# A nanobody against an archaeal core-binding domain

The surface we are looking at is mostly helix, edged by loops, with charged side chains scattered among hydrophobic ones. It belongs to a core-binding (CB) domain-containing protein from Candidatus Bathyarchaeota archaeon, and the binder covering it is a 119-residue nanobody. Every structure and binding effect here comes from computation, and none has been measured at the bench.

The target: MAFDKLYDYRERLERSIRRIKGMPNASYALRFLEHLTSLGLSAARISKYAALLPVILRLFEGKDLAKVTREDVERAVAWINQQPYAESTNQDVKHILKKLIQYVKCGSCTDGTPIPPESV

The starting nanobody: EVQLLESGGGLVQPGGSLRLSCAASGRTSLILLMAWFRQAPGKERELVSEIDNGGSTNYADSVKGRFTISRDNSKNTLYLQMNSLKPEDTAVYYCNARHFGSGTLRNYWGQGTLVTVSS

This is the structural model for those sequences.
């Protein structure tokens, strides 16, 4: 009982990974999460990213993420802005989108990584 | 693959202290969480304490204030400092690592180290 908070992250992350595995572009998302884990992000942050990645992947179902253009990203951002999300959720989804594209294009998403035009 | 090796168990009197260690080797950069579990005879394995990559910790109510989990990332070693030990702390203590690699969440377990608290 006293462990329910951290237990929730373990279970939620497992469910989120399962959802991601069933989607197009799943391998990019899974490698992204693995990269973030190797950088030392907290379990809570990894769980949040994993929970929101399906929303992002759905926006690019018809396209290899490696071939996503600035126009594709702008269209995705416009769609996110039209959703009835709380402001914090809206910002989280856009932040994770930016980091995912940065990772896919540049192999990293740390602050010192070059930012591809698609992520700006 | 991750290997975990616990040490530091033993016999101690009530009120005494022990420090458990768990040396991790292998693909340790992909460890998301590390934890101590324990299993007393005839009981289910229970989570004692855990620590994530960000340093956030959690403790079972029964050990809060008496036990301290920590890790030394330079040595890939997890610690449990156990103070004010009670007979009910008697158990086999297991190190656990939650690992995320190749798109899969896995648990790795050590072999366990016995802690006996007895007069």
């Amino acid at each position: 009982m006293a462990f329910d908070k951290l237990y929730d992250y373990r279970e939620r992350l497992e469910r989120s990974i399962r959802r991601i595995k069933g989607m197009p572009n799943a391998s990019y998302a899974l490698r992204f999460l693995e990269h973030l884990t190797s950088l030392g992000l907290s379990a809570a942050r990894i769980s949040k990213y994993a929970a929101l990645l399906p929303v992002i992947l759905r926006l690019f179902e018809g396209k290899d993420l490696a071939k996503v253009t600035r126009e594709d990203v702008e269209r995705a951002v416009a769609w996110i802005n039209q959703q009835p999300y709380a402001e914090s959720t809206n910002q989280d989804v856009k932040h994770i989108l930016k980091k995912l594209i940065q990772y896919v294009k540049c192999g990293s998403c740390t602050d010192g990584t070059p930012i591809p035009p698609e992520s700006v | 693959e991750v290997q975990l090796l616990e040490s530091g168990g033993g016999l101690v009197q009530p009120g005494g202290s022990l420090r458990l260690s768990c040396a991790a080797s292998g693909r340790t950069s992909l460890i998301l969480l590390m934890a101590w579990f324990r299993q007393a005879p005839g009981k289910e394995r229970e989570l004692v304490s855990e620590i994530d990559n960000g340093g956030s910790t959690n403790y079972a109510d029964s050990v809060k204030g008496r036990f301290t989990i920590s890790r030394d990332n330079s040595k890939n070693t997890l610690y449990l400092q156990m103070n004010s030990l009670k007979p009910e702390d008697t158990a086999v203590y297991y190190c656990n690592a939650r690992h995320f690699g190749s798109g899969t969440l896995r648990n790795y377990w050590g072999q366990g180290t016995l802690v006996t608290v007895s007069s």

Numbering runs sequentially along each chain, with no antibody scheme. Edits always refer to the nanobody, and we compare each design with the working design, the best so far.

## p.Ser102Arg

We begin with p.Ser102Arg in CDR3, which is predicted to be neutral. Serine and arginine both hydrogen-bond to target Glu34 through their backbone. The new positive charge finds no salt bridge, so the starting design stays.

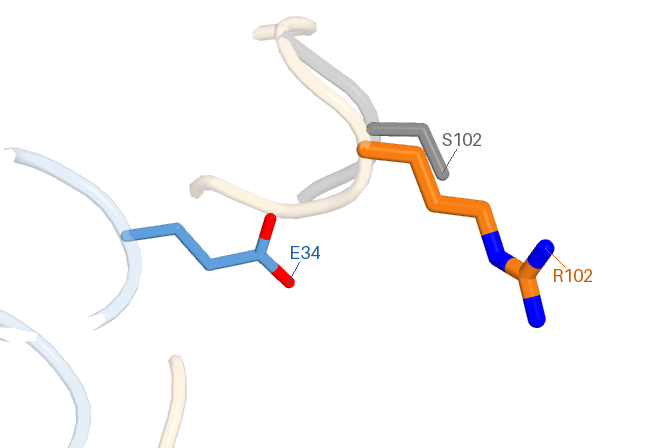
Position 102 with p.Ser102Arg beside target Glu34; in close-ups, old side chains are gray, new ones orange and target residues blue. These views use one predicted model apiece and draw its polar contacts as dashes; the text follows the consensus of the predictions, so the two can differ.

## p.Leu32Phe

With p.Leu32Phe in CDR1, computed binding hardly moves. The leucine rests against target Thr37, Ala43 and Ile46. The ring keeps Thr37 and trades the others for target Leu13, apparently an even exchange of hydrophobic contact. We keep leucine.

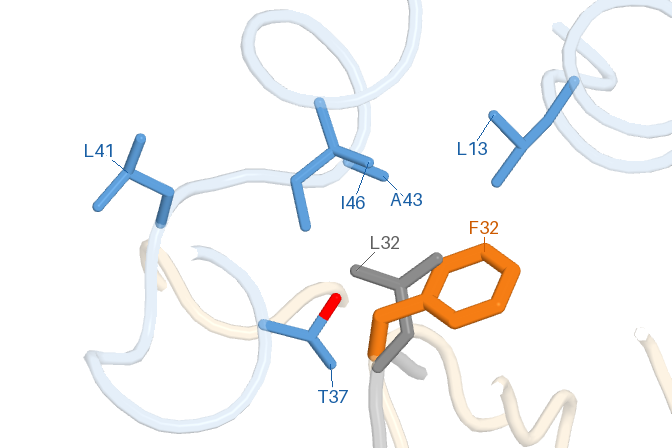
The p.Leu32Phe site among target Leu13, Thr37, Leu41, Ala43 and Ile46.

## p.Ser102Arg + p.Gly103His

This CDR3 pair ranks level with the working design. Arg102 retains the backbone bond to target Glu34. His103 keeps glycine's bond to target Lys21, adds hydrogen bonds to Glu34 and leans on target Leu30. Meanwhile, the nanobody's own Leu30 loses Glu34, which may offset those gains. Neither edit is adopted.

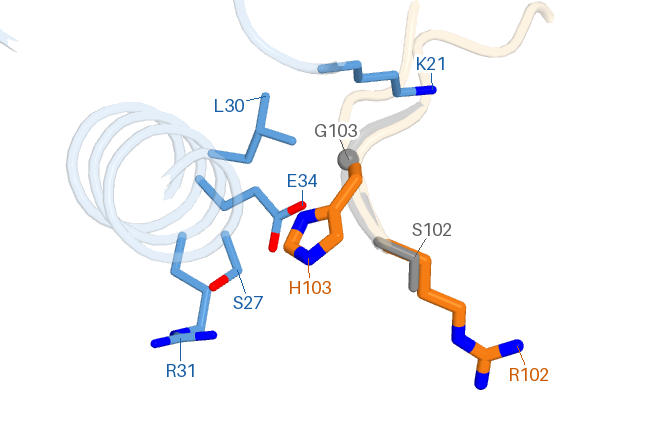
The p.Ser102Arg + p.Gly103His pair near target Lys21, Leu30 and Glu34.

## p.Glu50Thr + p.Ser102Trp

Together, these edits are inferior by the score. In the working design, Glu50 of CDR2 touches target Leu6 and forms a salt bridge with target Arg10, while Ser102 bonds to target Glu34. The variant cannot be placed reliably, so we have no new contacts to read and cannot apportion the loss.

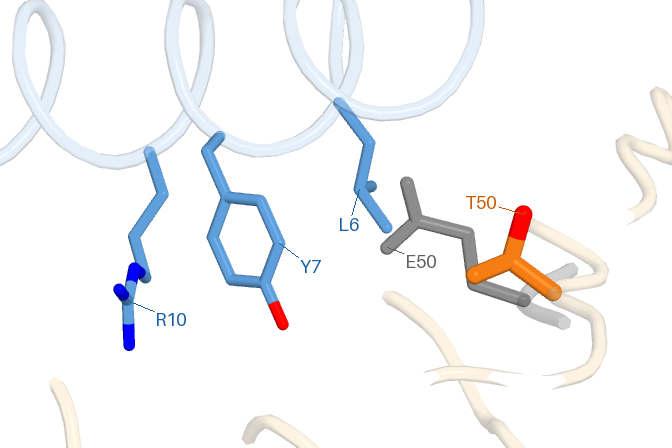
The p.Glu50Thr site with target Leu6, Tyr7 and Arg10.

## p.Arg98Val

Computed binding goes up with p.Arg98Val in CDR3. The arginine has a salt bridge to target Glu14, but also sits close to the like charge of target Arg10. Valine lies against Arg10 instead, and the nanobody's Asn96 gains a hydrogen bond to it. Relieving the repulsion probably outweighs losing the bridge. This becomes the working design.

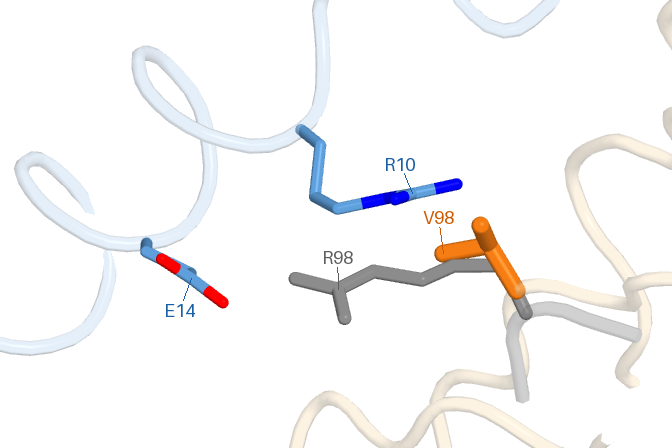
The p.Arg98Val site facing target Arg10 and Glu14.

## p.Leu33Ile

Next, p.Leu33Ile in CDR1 is predicted to be beneficial. By now the leucine only grazes target Ala43, whereas isoleucine settles against both Ala43 and target Arg10. Branching nearer the backbone seems to fill this space better, and we carry the edit forward.

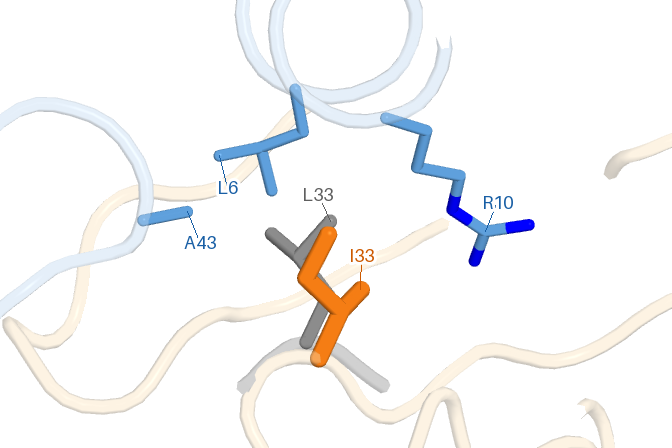
The p.Leu33Ile site with target Leu6, Arg10 and Ala43.

## p.Ser102Thr

The ranking is essentially unchanged by p.Ser102Thr. Like serine and arginine, threonine reaches target Glu34 through its backbone, which would explain why these side chains are interchangeable. Serine stays.

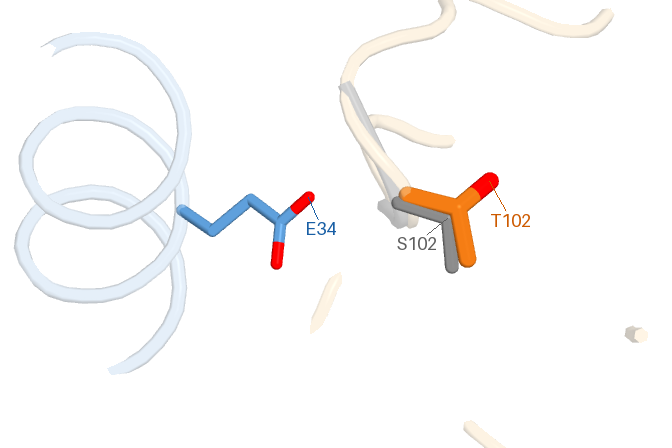
The p.Ser102Thr site beside target Glu34.

## p.Gly54Tyr

In CDR2, p.Gly54Tyr ranks worse. Tyrosine makes real contact with target Ser42, which glycine only brushes, but the nanobody's Asp52 loses its hydrogen bond to the backbone of target Ala43. The bulky ring may disturb the loop at a cost greater than its gain. We keep glycine.

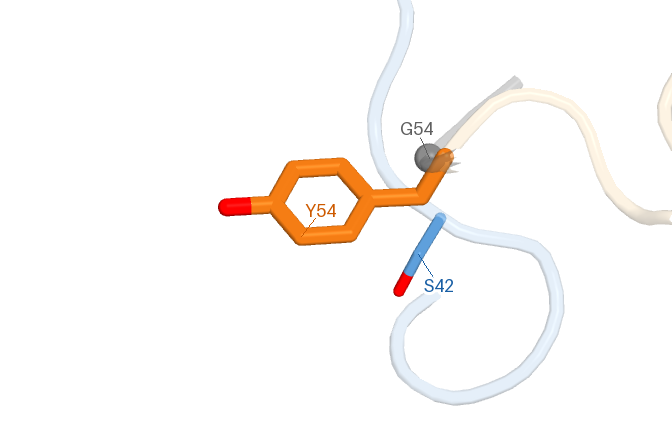
The p.Gly54Tyr site next to target Ser42.

## p.Glu50Thr + p.Asn96Tyr

This combination is predicted to be neutral. Thr50 still touches target Leu6 but gives up glutamate's salt bridge to target Arg10 and its hydrogen bond to the backbone of target Tyr7. In CDR3, Tyr96 preserves asparagine's bond to Arg10 and adds contact with Leu6, as does framework Phe37. Extra packing may compensate for the lost polar contacts. The working design stands.

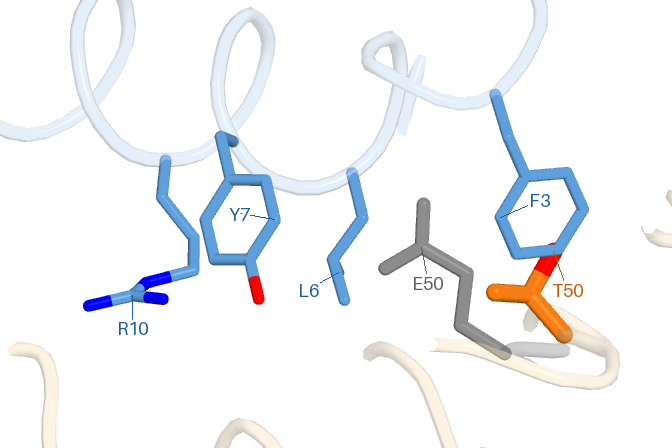
The p.Glu50Thr site among target Phe3, Leu6, Tyr7 and Arg10.

## p.Asn58Tyr

The design carrying p.Asn58Tyr in CDR2 is superior by the score. Asparagine skims target Phe3 and Leu6, while the larger tyrosine lies against target Asp4 and Lys5, plausibly covering this loop better. The nanobody's Glu50 gains a bond to the Leu6 backbone and loses its bridge to target Arg10, and its Asn53 loses a bond to target Leu41. Tyr58 joins the working design.

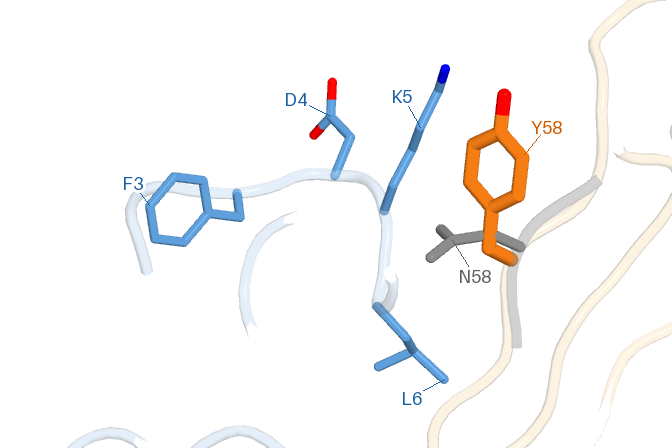
The p.Asn58Tyr site along target Phe3, Asp4, Lys5 and Leu6.

## p.Glu50Ile

Computed binding goes down with p.Glu50Ile. Glutamate now hydrogen-bonds to the backbones of target Leu6 and Tyr7, and isoleucine retains only the packing against Leu6. New nanobody contacts with target Ala2 and Phe3 apparently cannot replace those bonds, so glutamate stays.

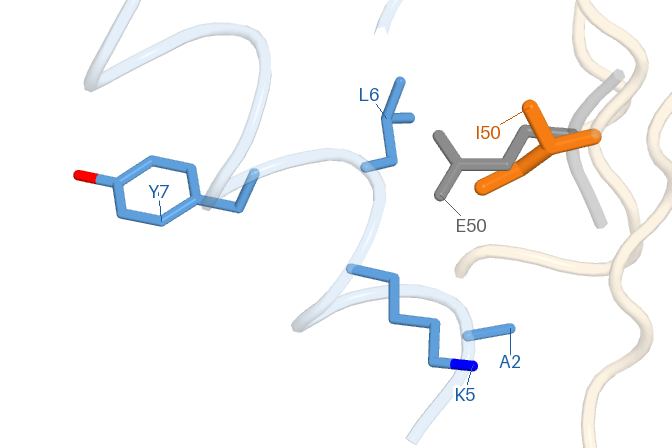
The p.Glu50Ile site with target Ala2, Lys5, Leu6 and Tyr7.

## p.Asp52Ser

Here, p.Asp52Ser in CDR2 is predicted to be strongly deleterious. Aspartate nestles against target Leu6, Ser42 and Ala43 and hydrogen-bonds to the Ala43 backbone. Serine makes only glancing contact with Ala43, and neighbouring Asn53 loses target Gly40. The shorter side chain seems unable to anchor the loop, and we set it aside.

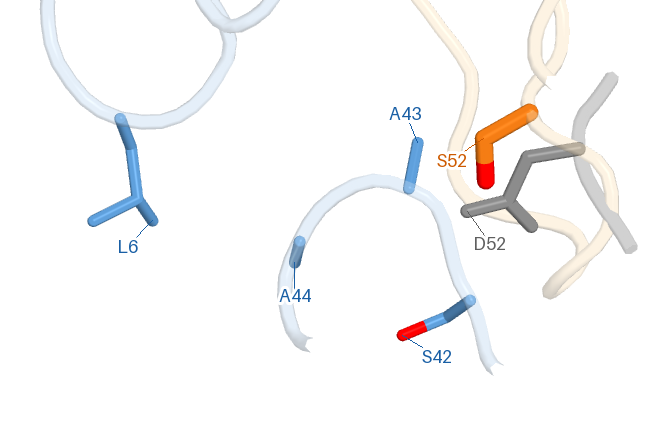
The p.Asp52Ser site with target Leu6, Ser42, Ala43 and Ala44.

## p.Ser29Leu + p.Ile51Val

This pair ranks worse and is dropped. Before and after, position 29 in CDR1 scarcely reaches target Thr37 and Ser38, and position 51 in CDR2 scarcely reaches target Leu6. The contacts do not explain the result.

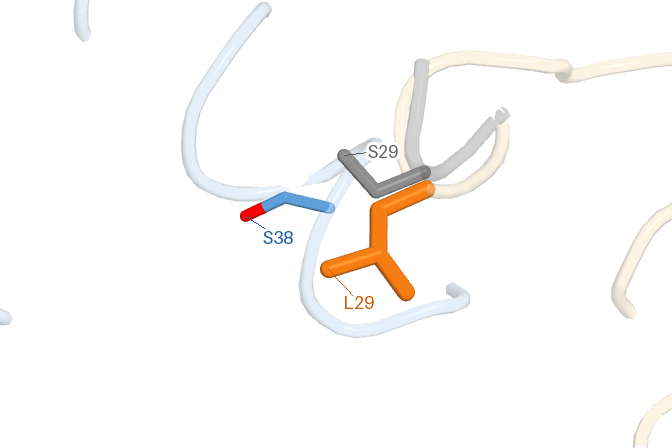
The p.Ser29Leu site near target Ser38.

## p.Phe100Trp + p.Asn107Arg

With these CDR3 edits, computed binding falls sharply. Trp100 keeps phenylalanine's contacts with target Ile17, Leu33 and Glu34 and adds a hydrogen bond to target Thr37. Arg107 presses a positive charge against target Arg10, which asparagine hardly approaches. Repulsion is a plausible cause, echoing position 98, though we cannot separate it from tryptophan's bulk. We keep neither.

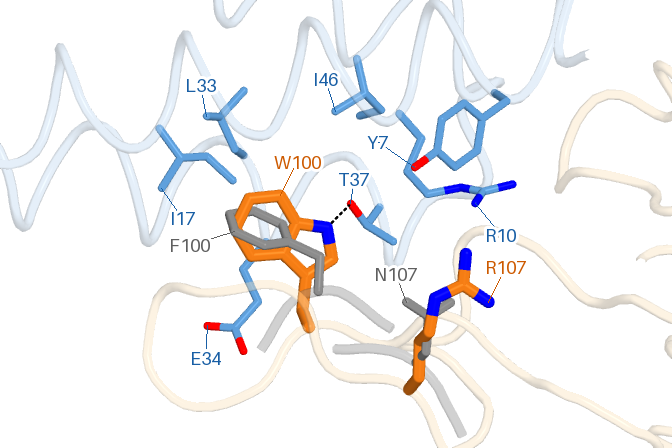
The p.Phe100Trp + p.Asn107Arg pair with target Arg10, Ile17, Leu33, Glu34 and Thr37.

## p.Asp52Met

By the score, p.Asp52Met is far inferior. Methionine touches target Tyr9 and Ala43 but lacks aspartate's bond to the Ala43 backbone, and the nanobody's Tyr58 loses target Lys5. Both a smaller and a longer replacement lose that bond, suggesting that aspartate's particular reach and carboxylate matter. Asp52 stays.

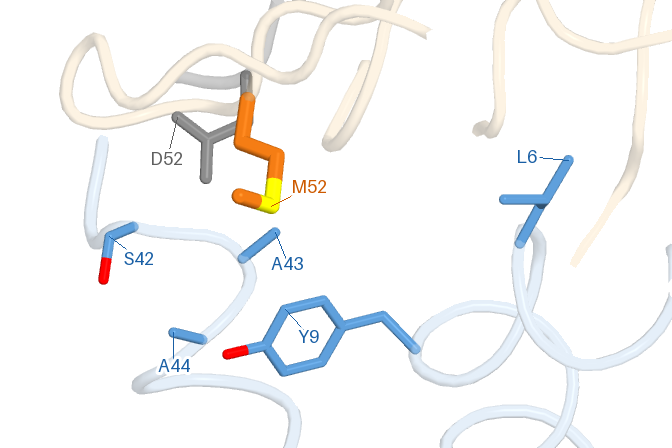
The p.Asp52Met site among target Leu6, Tyr9, Ser42, Ala43 and Ala44.

## p.Leu30Gly + p.Gly103His

These edits together rank better. In CDR1, glycine gives up leucine's contact with target Glu34 and just brushes target Thr37. His103 retains the backbone bonds to target Lys21 and Glu34, adds a side-chain bond to Glu34 and rests on target Leu30. Histidine gave no net gain alongside Arg102, so removing the leucine may ease crowding around Glu34, but neither edit is tested alone. Both go forward.

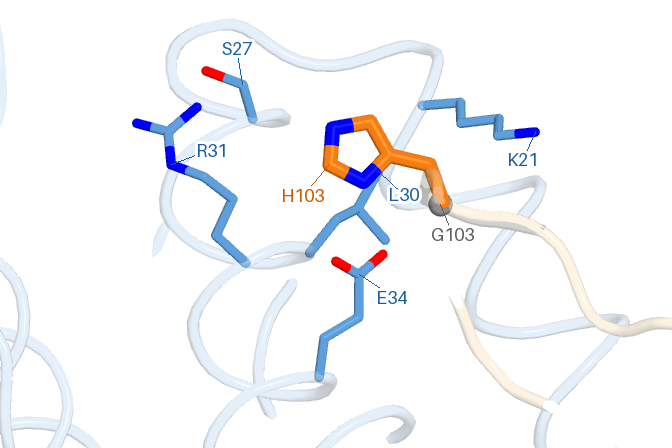
The p.Gly103His site with target Lys21, Leu30 and Glu34.

## p.Leu32Asn + p.Ile51Leu

This design ranks far worse, and its position on the target is uncertain. In the working design, Leu32 sits against target Thr37, Ala43 and Ile46, while Ile51 is marginal to target Leu6. Putting a polar amide on that largely hydrophobic patch is a likely cost, although position 51 could contribute. Neither edit is kept.

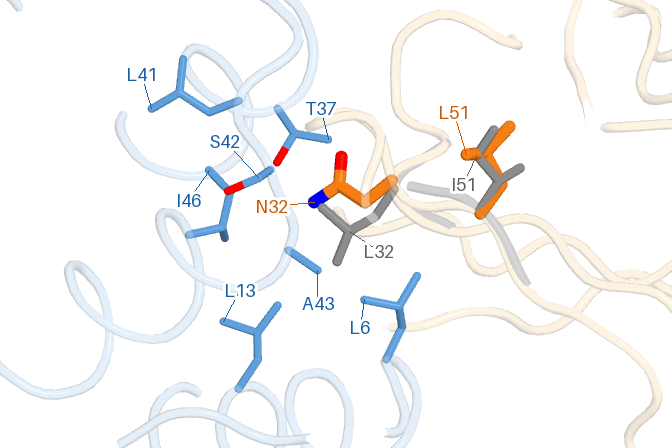
The p.Leu32Asn + p.Ile51Leu variant overlaid on the earlier design's pose, with target Leu6, Thr37, Ala43 and Ile46.

## p.Leu30Gly + p.Leu33Ile + p.Asn58Tyr + p.Arg98Val + p.Gly103His

The best design overall combines these edits. It ranks far better than the start, and its interface is predicted with confidence.

The final nanobody: EVQLLESGGGLVQPGGSLRLSCAASGRTSGILIMAWFRQAPGKERELVSEIDNGGSTYYADSVKGRFTISRDNSKNTLYLQMNSLKPEDTAVYYCNAVHFGSHTLRNYWGQGTLVTVSS

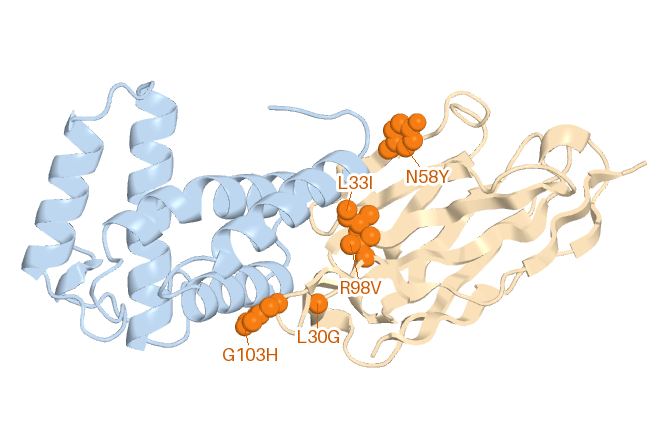
The whole final complex, with the target pale blue, the nanobody pale orange and side chains that differ from the start as orange spheres.

So what does this target want? The predictions favor nanobody carboxylates that meet exposed target backbone: Asp52 at Ala43 above all, and Glu50 at Leu6 and Tyr7. Around them they favor hydrophobic side chains, with leucine or phenylalanine at 32, isoleucine at 33 and valine at 98, plus tyrosine at 58 against target Lys5. Phe100 and Leu105 cover the helical face around target Ile17, and His103, paired with Gly30, engages target Glu34. Position 102 tolerates serine, threonine or arginine.

The predictions argue against positive charge beside target Arg10, a bulky ring at 54, replacing Asp52 and, less certainly, a polar residue at 32. They favor new contacts most when the hydrogen bonds to the target's backbone survive.